# Nanobody substitutions against a molybdopterin synthase sulfur carrier subunit

The target was the molybdopterin synthase sulfur carrier subunit from Actinomycetes.

Target sequence: MKTVQTTETAVVTLTVRYFAAAKAAAGTAEEQLEVPAGATIDEALAAARSRHDTEFARVLERCSFLLDEVAVRDKSQVVHEGATLDVLPPFAGG

Starting nanobody binder, numbered sequentially along the chain: QVQLQESGGGLVQAGGSLRLSCAASGRIFRLIYVGWFRKAPGKEREFVAAIWAHGDFTYYADSVKGRFAFSRDNAKNTVYLQMNSLKPEDTAVYYCVATNPFTRRLGREENYDYWGQGTQVTVSS

The two are predicted to dock like this:
């Protein structure tokens, strides 16, 4: 568990980009997400779910992801400041 | 629509301990930061502690750091504030608060959408 002073809170900001069904469910093509420094992709996705409805959550369960255009194989990977996370539902190319 | 219910307040002697509980219900998937503020007589509301709903990141005000410990039980949708080494200046109504999305603004009461009713903690000298 990480503990940080309130006046010196360390954060990272990432851009989440939504494609196809994920874009429709999110209601936007992209958004900025502020998470604690050290947060993983999985934790960042949970924070994204908190900003949206249950339909978005259902769509997200079926998605794959790119972090800075590299396929995510391990969602325990830590996100870095300025990262881009692409959310790709199945058949997003369609 | 999140409802927060505090419990565990009471009267304790200086140096003692209490554990506050905050049970969340409703649309709990919307929780982002969950935390505690307190209001002492004659003082402004003051940030005490917060935890990020999606990971093990905890934050404390300087006045309570090292004495208070935040934890949670996700199965019960409940967070706990263990308060040790209590001092008379910890006397206050403690409010569970939720859904601040801003890690850098945890002390800003206006960023919390949901507030419990409060639980009184009284620390006698």
């Amino acid at each position: 568990m990480k503990t940080v002073q309130t006046t010196e809170t360390a954060v990272v900001t990432l851009t989440v980009r939504y494609f196809a069904a994920a874009k429709a469910a999110a209601g936007t093509a992209e958004e900025q997400l502020e998470v604690p420094a050290g947060a993983t992709i999985d934790e960042a996705l949970a924070a994204a779910r908190s900003r949206h409805d249950t339909e978005f959550a259902r769509v997200l369960e079926r998605c794959s992801f790119l972090l800075d255009e590299v396929a995510v194989r391990d969602k325990s990977q830590v996100v870095h400041e300025g990262a881009t996370l692409d959310v790709l539902p199945p058949f997003a190319g369609g | 629509q999140v409802q927060l219910q505090e419990s565990g307040g009471g009267l304790v002697q200086a140096g003692g301990s209490l554990r506050l509980s905050c049970a969340a219900s409703g649309r709990i998937f919307r929780l982002i930061y969950v935390g505690w503020f307190r209001k002492a007589p004659g003082k402004e509301r003051e940030f005490v502690a917060a935890i990020w709903a999606h990971g093990d990141f905890t934050y404390y005000a300087d006045s309570v750091k090292g004495r208070f410990a935040f934890s949670r039980d996700n199965a019960k949708n409940t967070v706990y504030l263990q308060m040790n080494s209590l001092k008379p200046e910890d006397t206050a109504v403690y409010y569970c608060v939720a859904t601040n999305p801003f890690t850098r603004r945890l002390g800003r009461e206006e960023n919390y959408d949901y507030w419990g009713q409060g639980t009184q903690v009284t620390v006698s000298s």

All structures and outcomes reflect a computed view of the interface, and none was measured in a laboratory.

Round 1. F29->S was predicted to be an affinity-reducing substitution relative to the starting design, which served as the first template. In CDR1, F29 had rested against target T54 while its backbone hydrogen-bonded to target S50. The variant could not be placed reliably on the target. Serine retains the backbone groups, so the loss of the aromatic ring was the likelier cause.

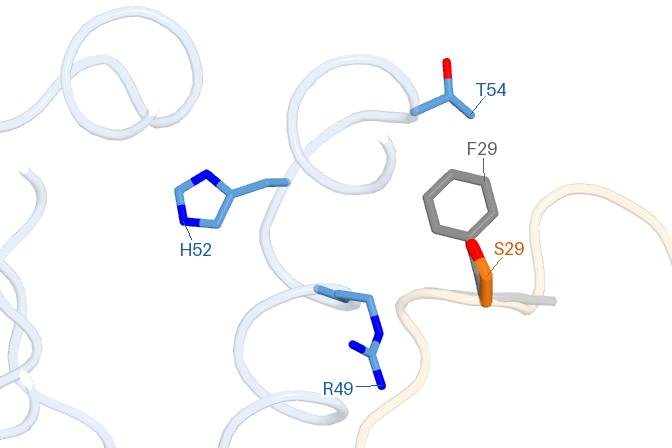
F29->S laid onto the template's pose near target R49, H52 and T54, with the old side chain in gray, the new one in orange and target residues in blue. These views use one predicted model apiece and draw its polar contacts as dashes; a bond that most other predictions lack is treated as absent in the text.

Round 2. F57->Q was expected to leave affinity roughly intact, and the template was kept. The CDR2 phenylalanine had covered target K2, P36, G38 and A39, whereas glutamine touched P36 and hydrogen-bonded to the backbone of target A37. Binder F47 and F102 gained contacts with target T7 and V11, respectively. However, binder D56 and T103 lost backbone hydrogen bonds, and D56 came close to the like-charged target E43. The gains and losses apparently balanced.

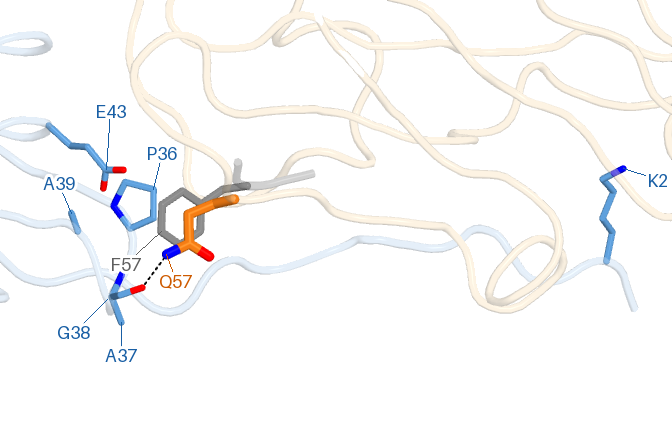
F57->Q with target K2, P36, A37, G38, A39 and E43.

Round 3. Under F29->L + L31->I + Y59->A + F102->V, predicted binding was far worse. Binder F29 and L31 had both made backbone hydrogen bonds to target S50, Y59 in CDR2 had lain against target V4 and T9, and F102 in CDR3 had grazed target E34. No dependable binding arrangement emerged. Removing aromatic side chains from all three loops may have cost too much contact surface, but the individual effects could not be separated.

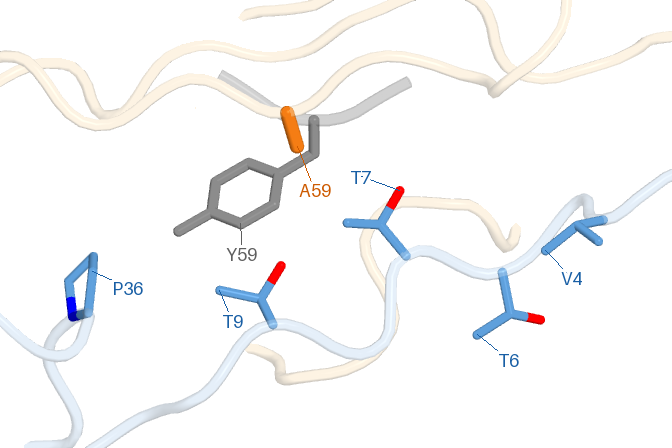
Y59->A with target V4, T6, T7, T9 and P36.

Round 4. The predicted effect of Y33->N + G55->L + P101->G + R104->N was much weaker binding. Binder Y33, G55 and P101 had only brushed target P36, E43 and E34, respectively, while R104 in CDR3 had leaned on target V11. The variant's position on the target was uncertain. Replacing a glycine and a proline could have altered loop shapes, although the shortened side chains at 33 and 104 were also possible causes.

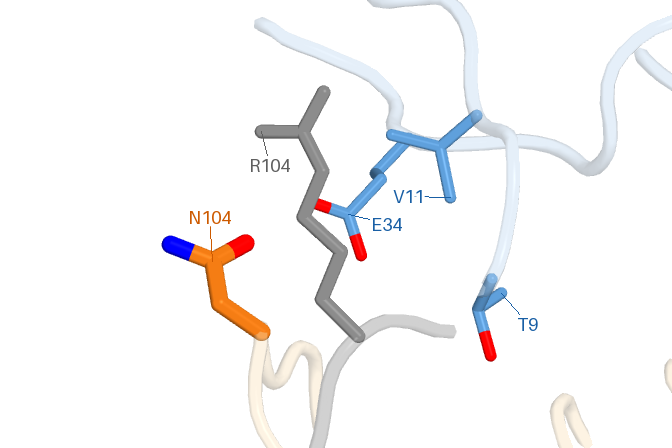
R104->N laid onto the template's pose near target T9, V11 and E34.

Round 5. With the template as the baseline, R30->L + I32->L + D56->T + Y59->R sharply lowered predicted affinity. In CDR1, R30 had skirted target S50 to D53, and I32 had touched target S50. In CDR2, D56 had met target M1 and the K2 backbone, and Y59 had covered target V4 and T9. The prediction settled on no clear complex. A flexible, charged arginine may have been a poor replacement for the flat ring at 59, but this change was not isolated.

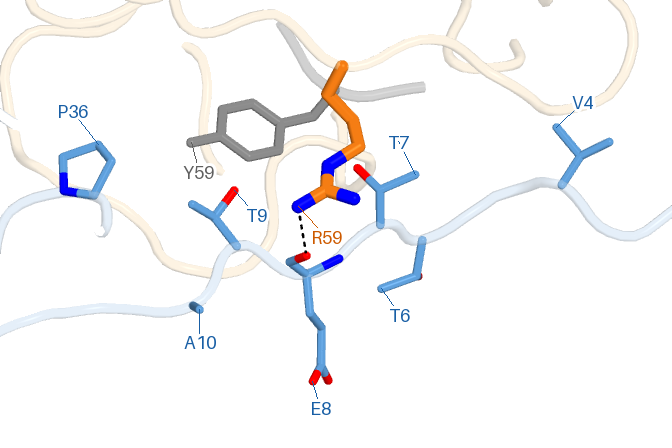
Y59->R with target V4, T6 to A10 and P36.

Round 6. The Y33->F + W52->Y + N100->E + R104->S variant was computed to have greatly reduced affinity, and it could not be positioned with confidence. W52 in CDR2 had spanned target V35, P36, A39 and E43, a largely nonpolar patch that tyrosine would cover less fully. The set also removed the arginine beside target V11, along with the hydroxyl of binder Y33, and placed a charge at binder position 100, which had no persistent contact. Any of these could have contributed.

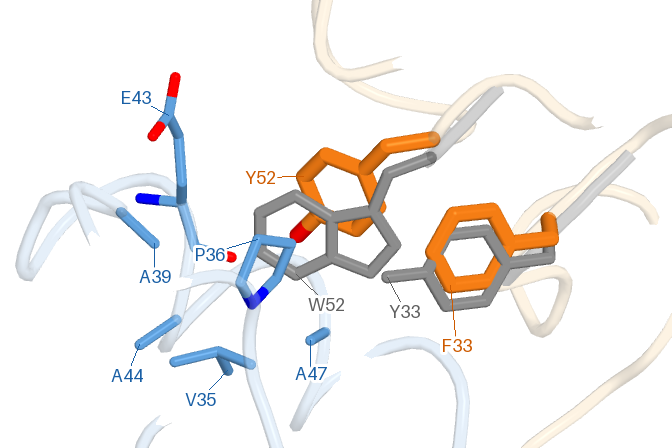
W52->Y + Y33->F laid onto the template's pose near target V35, P36, A39, E43, A44 and A47.

Round 7. R30->L alone was expected to lower affinity. The CDR1 arginine had made only glancing contact with target S50 to D53, yet the leucine variant lacked a well-defined binding mode. A charged side chain may have suited this polar stretch better than a hydrophobic one, but such marginal contacts did not establish a cause.

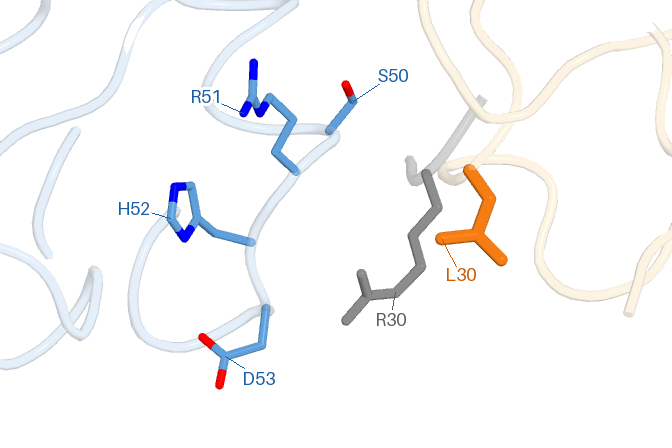
R30->L with target S50, R51, H52 and D53.

Round 8. Under R104->W, modelled binding was much worse. The arginine had rested against target V11, and with tryptophan no trustworthy complex was obtained. A rigid, bulky ring was apparently no substitute for the flexible, charged chain at this CDR3 position, even beside a nonpolar target residue.

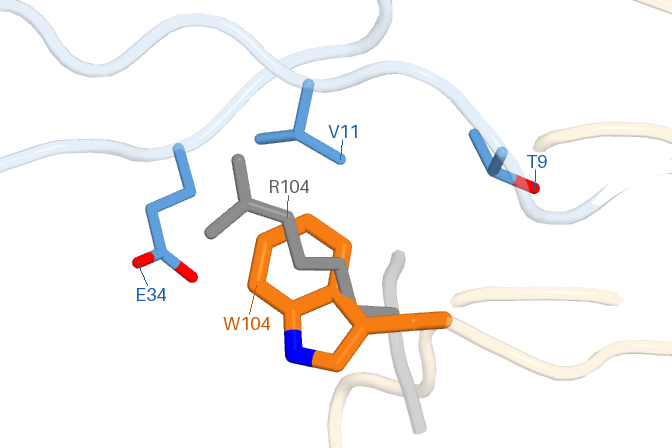
R104->W with target T9, V11 and E34.

Round 9. The computed effect of G55->S was weaker binding. G55 in CDR2 had been at the margin of target E43, and the serine variant found no reliable placement. Glycine tolerates backbone angles that other residues disfavor, so the substitution may have disturbed the turn between the contacting binder residues H54 and D56.

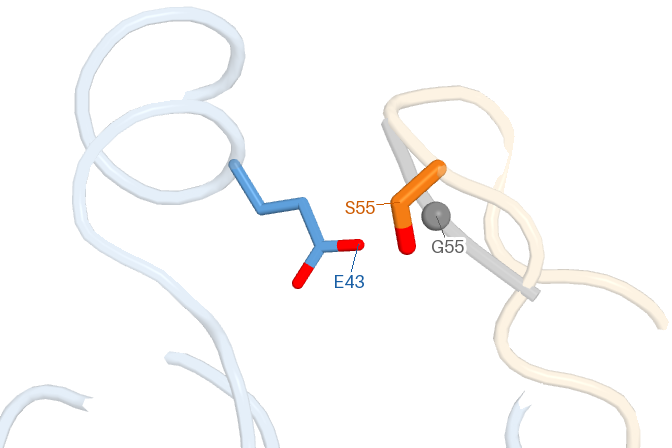
G55->S with target E43.

Round 10. Relative to the template, P101->V raised predicted affinity, and this variant became the new template. The CDR3 proline had only grazed target E34, and valine made no lasting contact, but the binder shifted on the target. Binder F102 settled against target V11 and E34, and the R104 backbone hydrogen-bonded to that of target T9. CDR2 gave up contacts with target K2 and V4. The benefit appeared indirect, perhaps because removing the proline ring let CDR3 fit more closely.

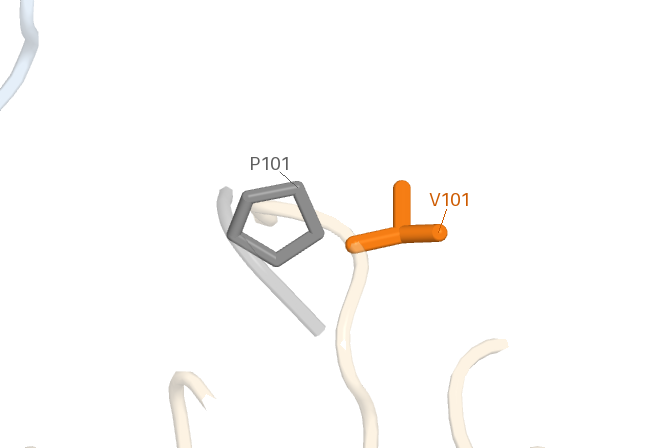
P101->V, with no target residue near enough to be drawn.

Round 11. F102->I was predicted to be an affinity-reducing change and was not adopted. Phenylalanine had bridged target V11 and E34, both in strands, while isoleucine retained only E34. In this template, the shorter side chain apparently could not reach the nonpolar surface of V11.

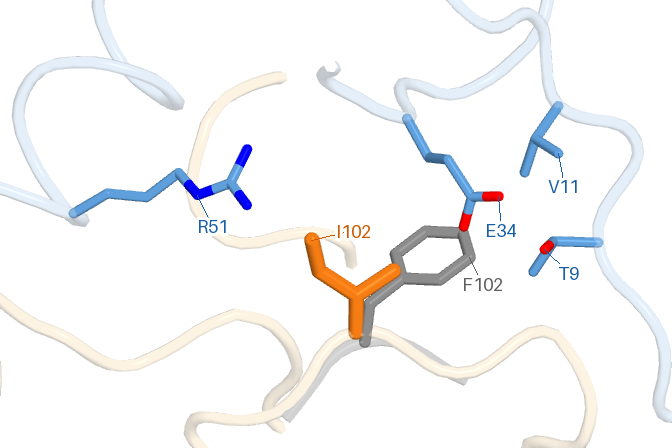
F102->I with target T9, V11, E34 and R51.

Round 12. D56->S was expected to lower affinity, and the template was retained. The aspartate had been in slight contact with target E43, whereas serine made no consistent contact. The binder shifted, bringing its F57 against target A37. Removing a negative charge near a glutamate might have been expected to help, and the contacts did not account for the decline.

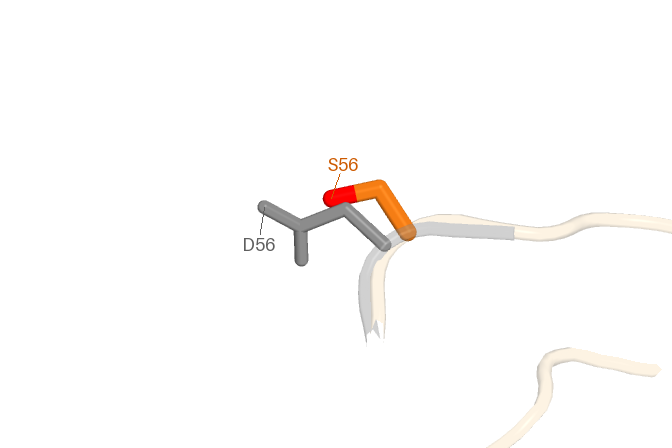
D56->S, with no target residue within drawing range.

Round 13. Under R30->S + F57->M + Y59->W + R105->Q, predicted binding was worse. Methionine preserved the contacts with target P36, G38 and A39. Tryptophan extended the tyrosine's contact with target T9 to T7 and P36, and also hydrogen-bonded to T9. However, S30 lost the light contact with target S50 and R51, and Q105 in CDR3 exchanged a salt bridge with target E8 for contact with target T6. Losing the arginines may have outweighed the added surface, although the effects were not separable.

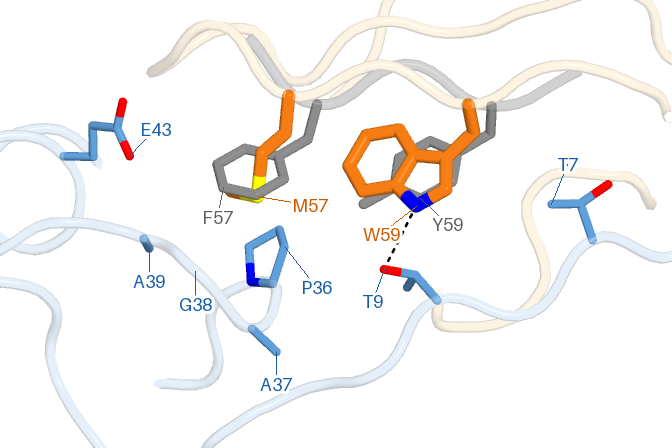
F57->M + Y59->W with target T7, T9, P36 to A39 and E43.

Round 14. The expected effect of L106->Y was binding that was neither stronger nor weaker, so leucine was kept. Both CDR3 residues paired with the backbone of target T7 and touched target T9. Tyrosine also lay along target T7 and E8 and hydrogen-bonded to the T6 backbone. Elsewhere, binder Y59 gained a hydrogen bond to target T9 and F102 reached target V35, but R104 lost a salt bridge with target E34. That loss may have offset the extra contacts.

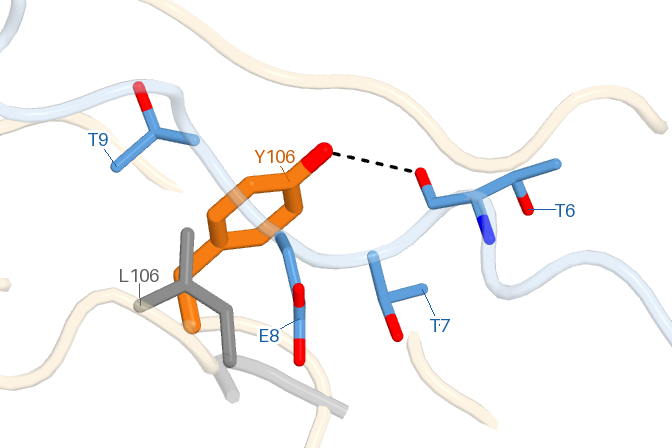
L106->Y with target T6, T7, E8 and T9.

Round 15. Against the template, D56->S + F57->L + Y59->W + F102->I greatly raised predicted affinity, and all four were carried forward. S56 formed a backbone hydrogen bond to target E43, and L57 kept target P36 and G38 while releasing A39. W59 covered target P36 as well as T9, and I102 added target V35 to V11 and E34. Binder R104 lost its salt bridge with target E34. Because D56->S and F102->I had each been unfavorable alone, the gain probably depended on the combination, perhaps through a closer nonpolar fit around target V35 and P36.

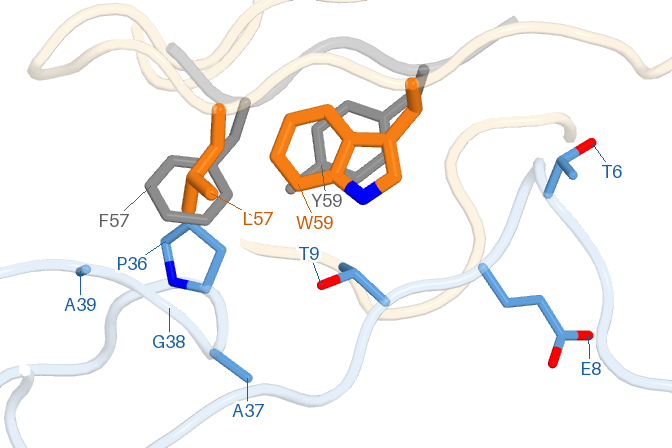
F57->L + Y59->W with target T6, E8, T9 and P36 to A39.

Round 16. R104->L was computed to be a strongly affinity-reducing change. Leucine kept the backbone hydrogen bond to target T9 and the contact with target V11, and it added target A10. These contacts did not explain the loss, and the salt bridge to target E34 was already absent from the template. Every replacement tried at 104 had removed the positive charge, so attraction to this acidic region or support of the CDR3 shape remained possible explanations.

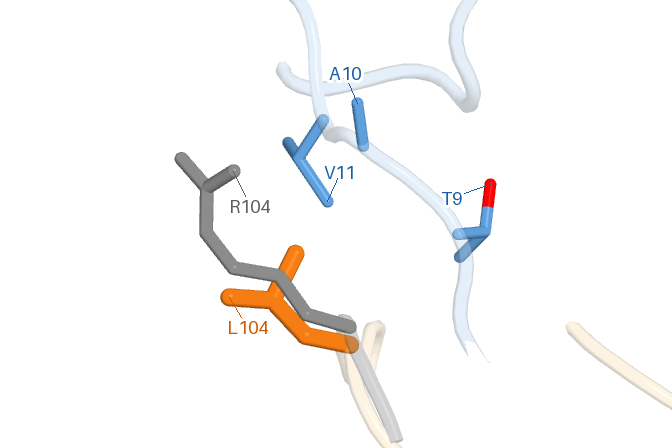
R104->L with target T9, A10 and V11.

Round 17. G55->R + S56->T + T103->V + G107->S was expected to lower affinity severely, and no credible arrangement of the complex was found. Binder G55 and T103 had made only faint contacts, S56 had hydrogen-bonded to target E43, and G107 in CDR3 had paired with the backbone of target T7. Replacing both glycines could have strained the loops, consistent with round 9, but no single substitution could be held responsible.

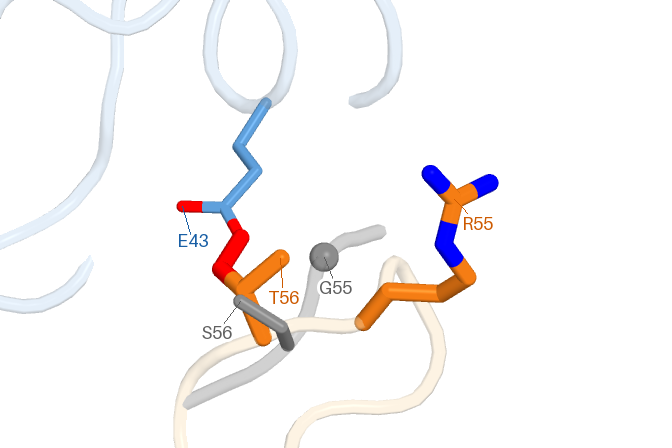
S56->T + G55->R with target E43.

Round 18. Under the reversion I102->F, modelled binding was worse, and isoleucine was retained. Phenylalanine kept target V11, E34 and V35 and added P36, while binder R105 gained contact with target E8, so lost contacts did not explain the result. The preference was opposite to that in round 11, which suggested that the best side chain at 102 depended on the accompanying CDR2 residues.

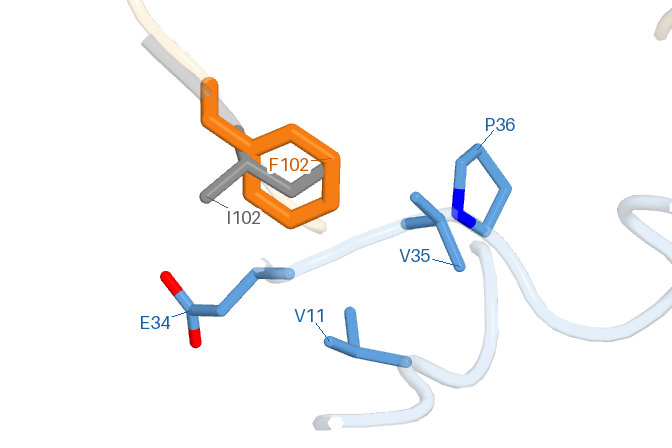
I102->F with target V11, E34, V35 and P36.

Round 19. The predicted effect of A53->V was stronger binding, and the substitution was adopted. Neither residue at this CDR2 position touched the target consistently, but Y33 in CDR1 now lay firmly against target P36. The larger, branched side chain may have acted within the binder, helping to position the neighboring loops.

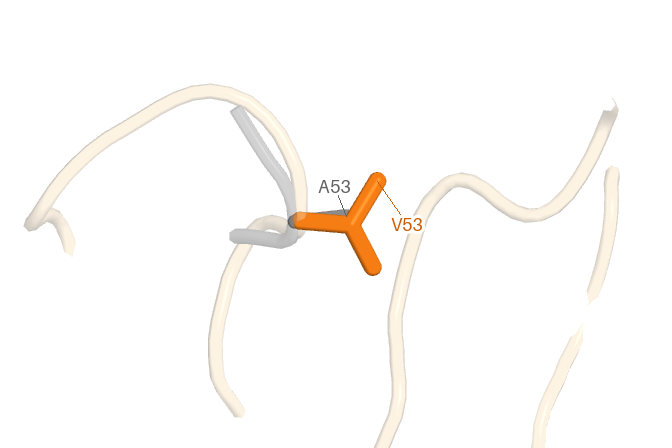
A53->V, with no target residue close enough to be shown.

The best design was the round 19 variant, which carried A53->V + D56->S + F57->L + Y59->W + P101->V + F102->I. It was predicted to bind far better than the starting design, and its interface was modelled with confidence.

Final sequence: QVQLQESGGGLVQAGGSLRLSCAASGRIFRLIYVGWFRKAPGKEREFVAAIWVHGSLTWYADSVKGRFAFSRDNAKNTVYLQMNSLKPEDTAVYYCVATNVITRRLGREENYDYWGQGTQVTVSS

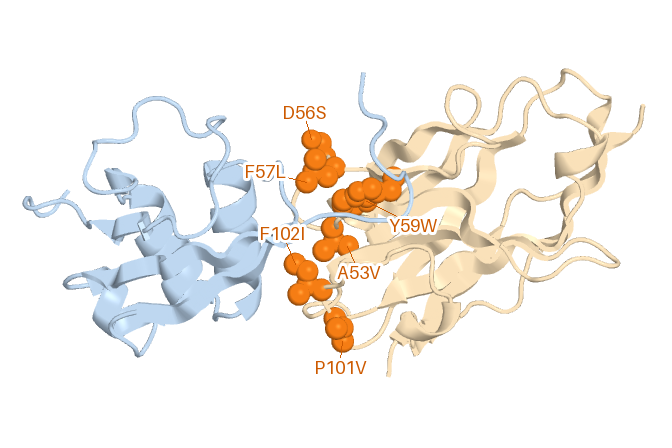
The whole final complex, with the target in pale blue, the binder in pale orange and the side chains that differ from the start as orange spheres.

The predictions favored a nonpolar enclosure around target P36, formed by aromatic Y33, W52 and W59 and aliphatic L57 of the binder. Beside it, binder I102 covered target V11, E34 and V35, although isoleucine was preferred only in the presence of the CDR2 substitutions. On the target helix, small polar S56 hydrogen-bonded to target E43, and H54 lay against target A46 and A47 while hydrogen-bonding to target S50. The target's T6 to T9 loop was held by backbone hydrogen bonds from binder R104, L106 and G107, supported by framework residues F47, Y60, D62 and K65. Valine was favored at binder positions 53 and 101, where it probably shaped the loops.

The predictions disfavored replacing binder R104, even when its contacts were preserved. In the starting design, they also disfavored serine for F29 or G55 and leucine for R30. Added contacts alone did not reliably improve predicted binding, and the preferred residues at 56 and 102 were favorable only as part of a matched set with those at 57 and 59.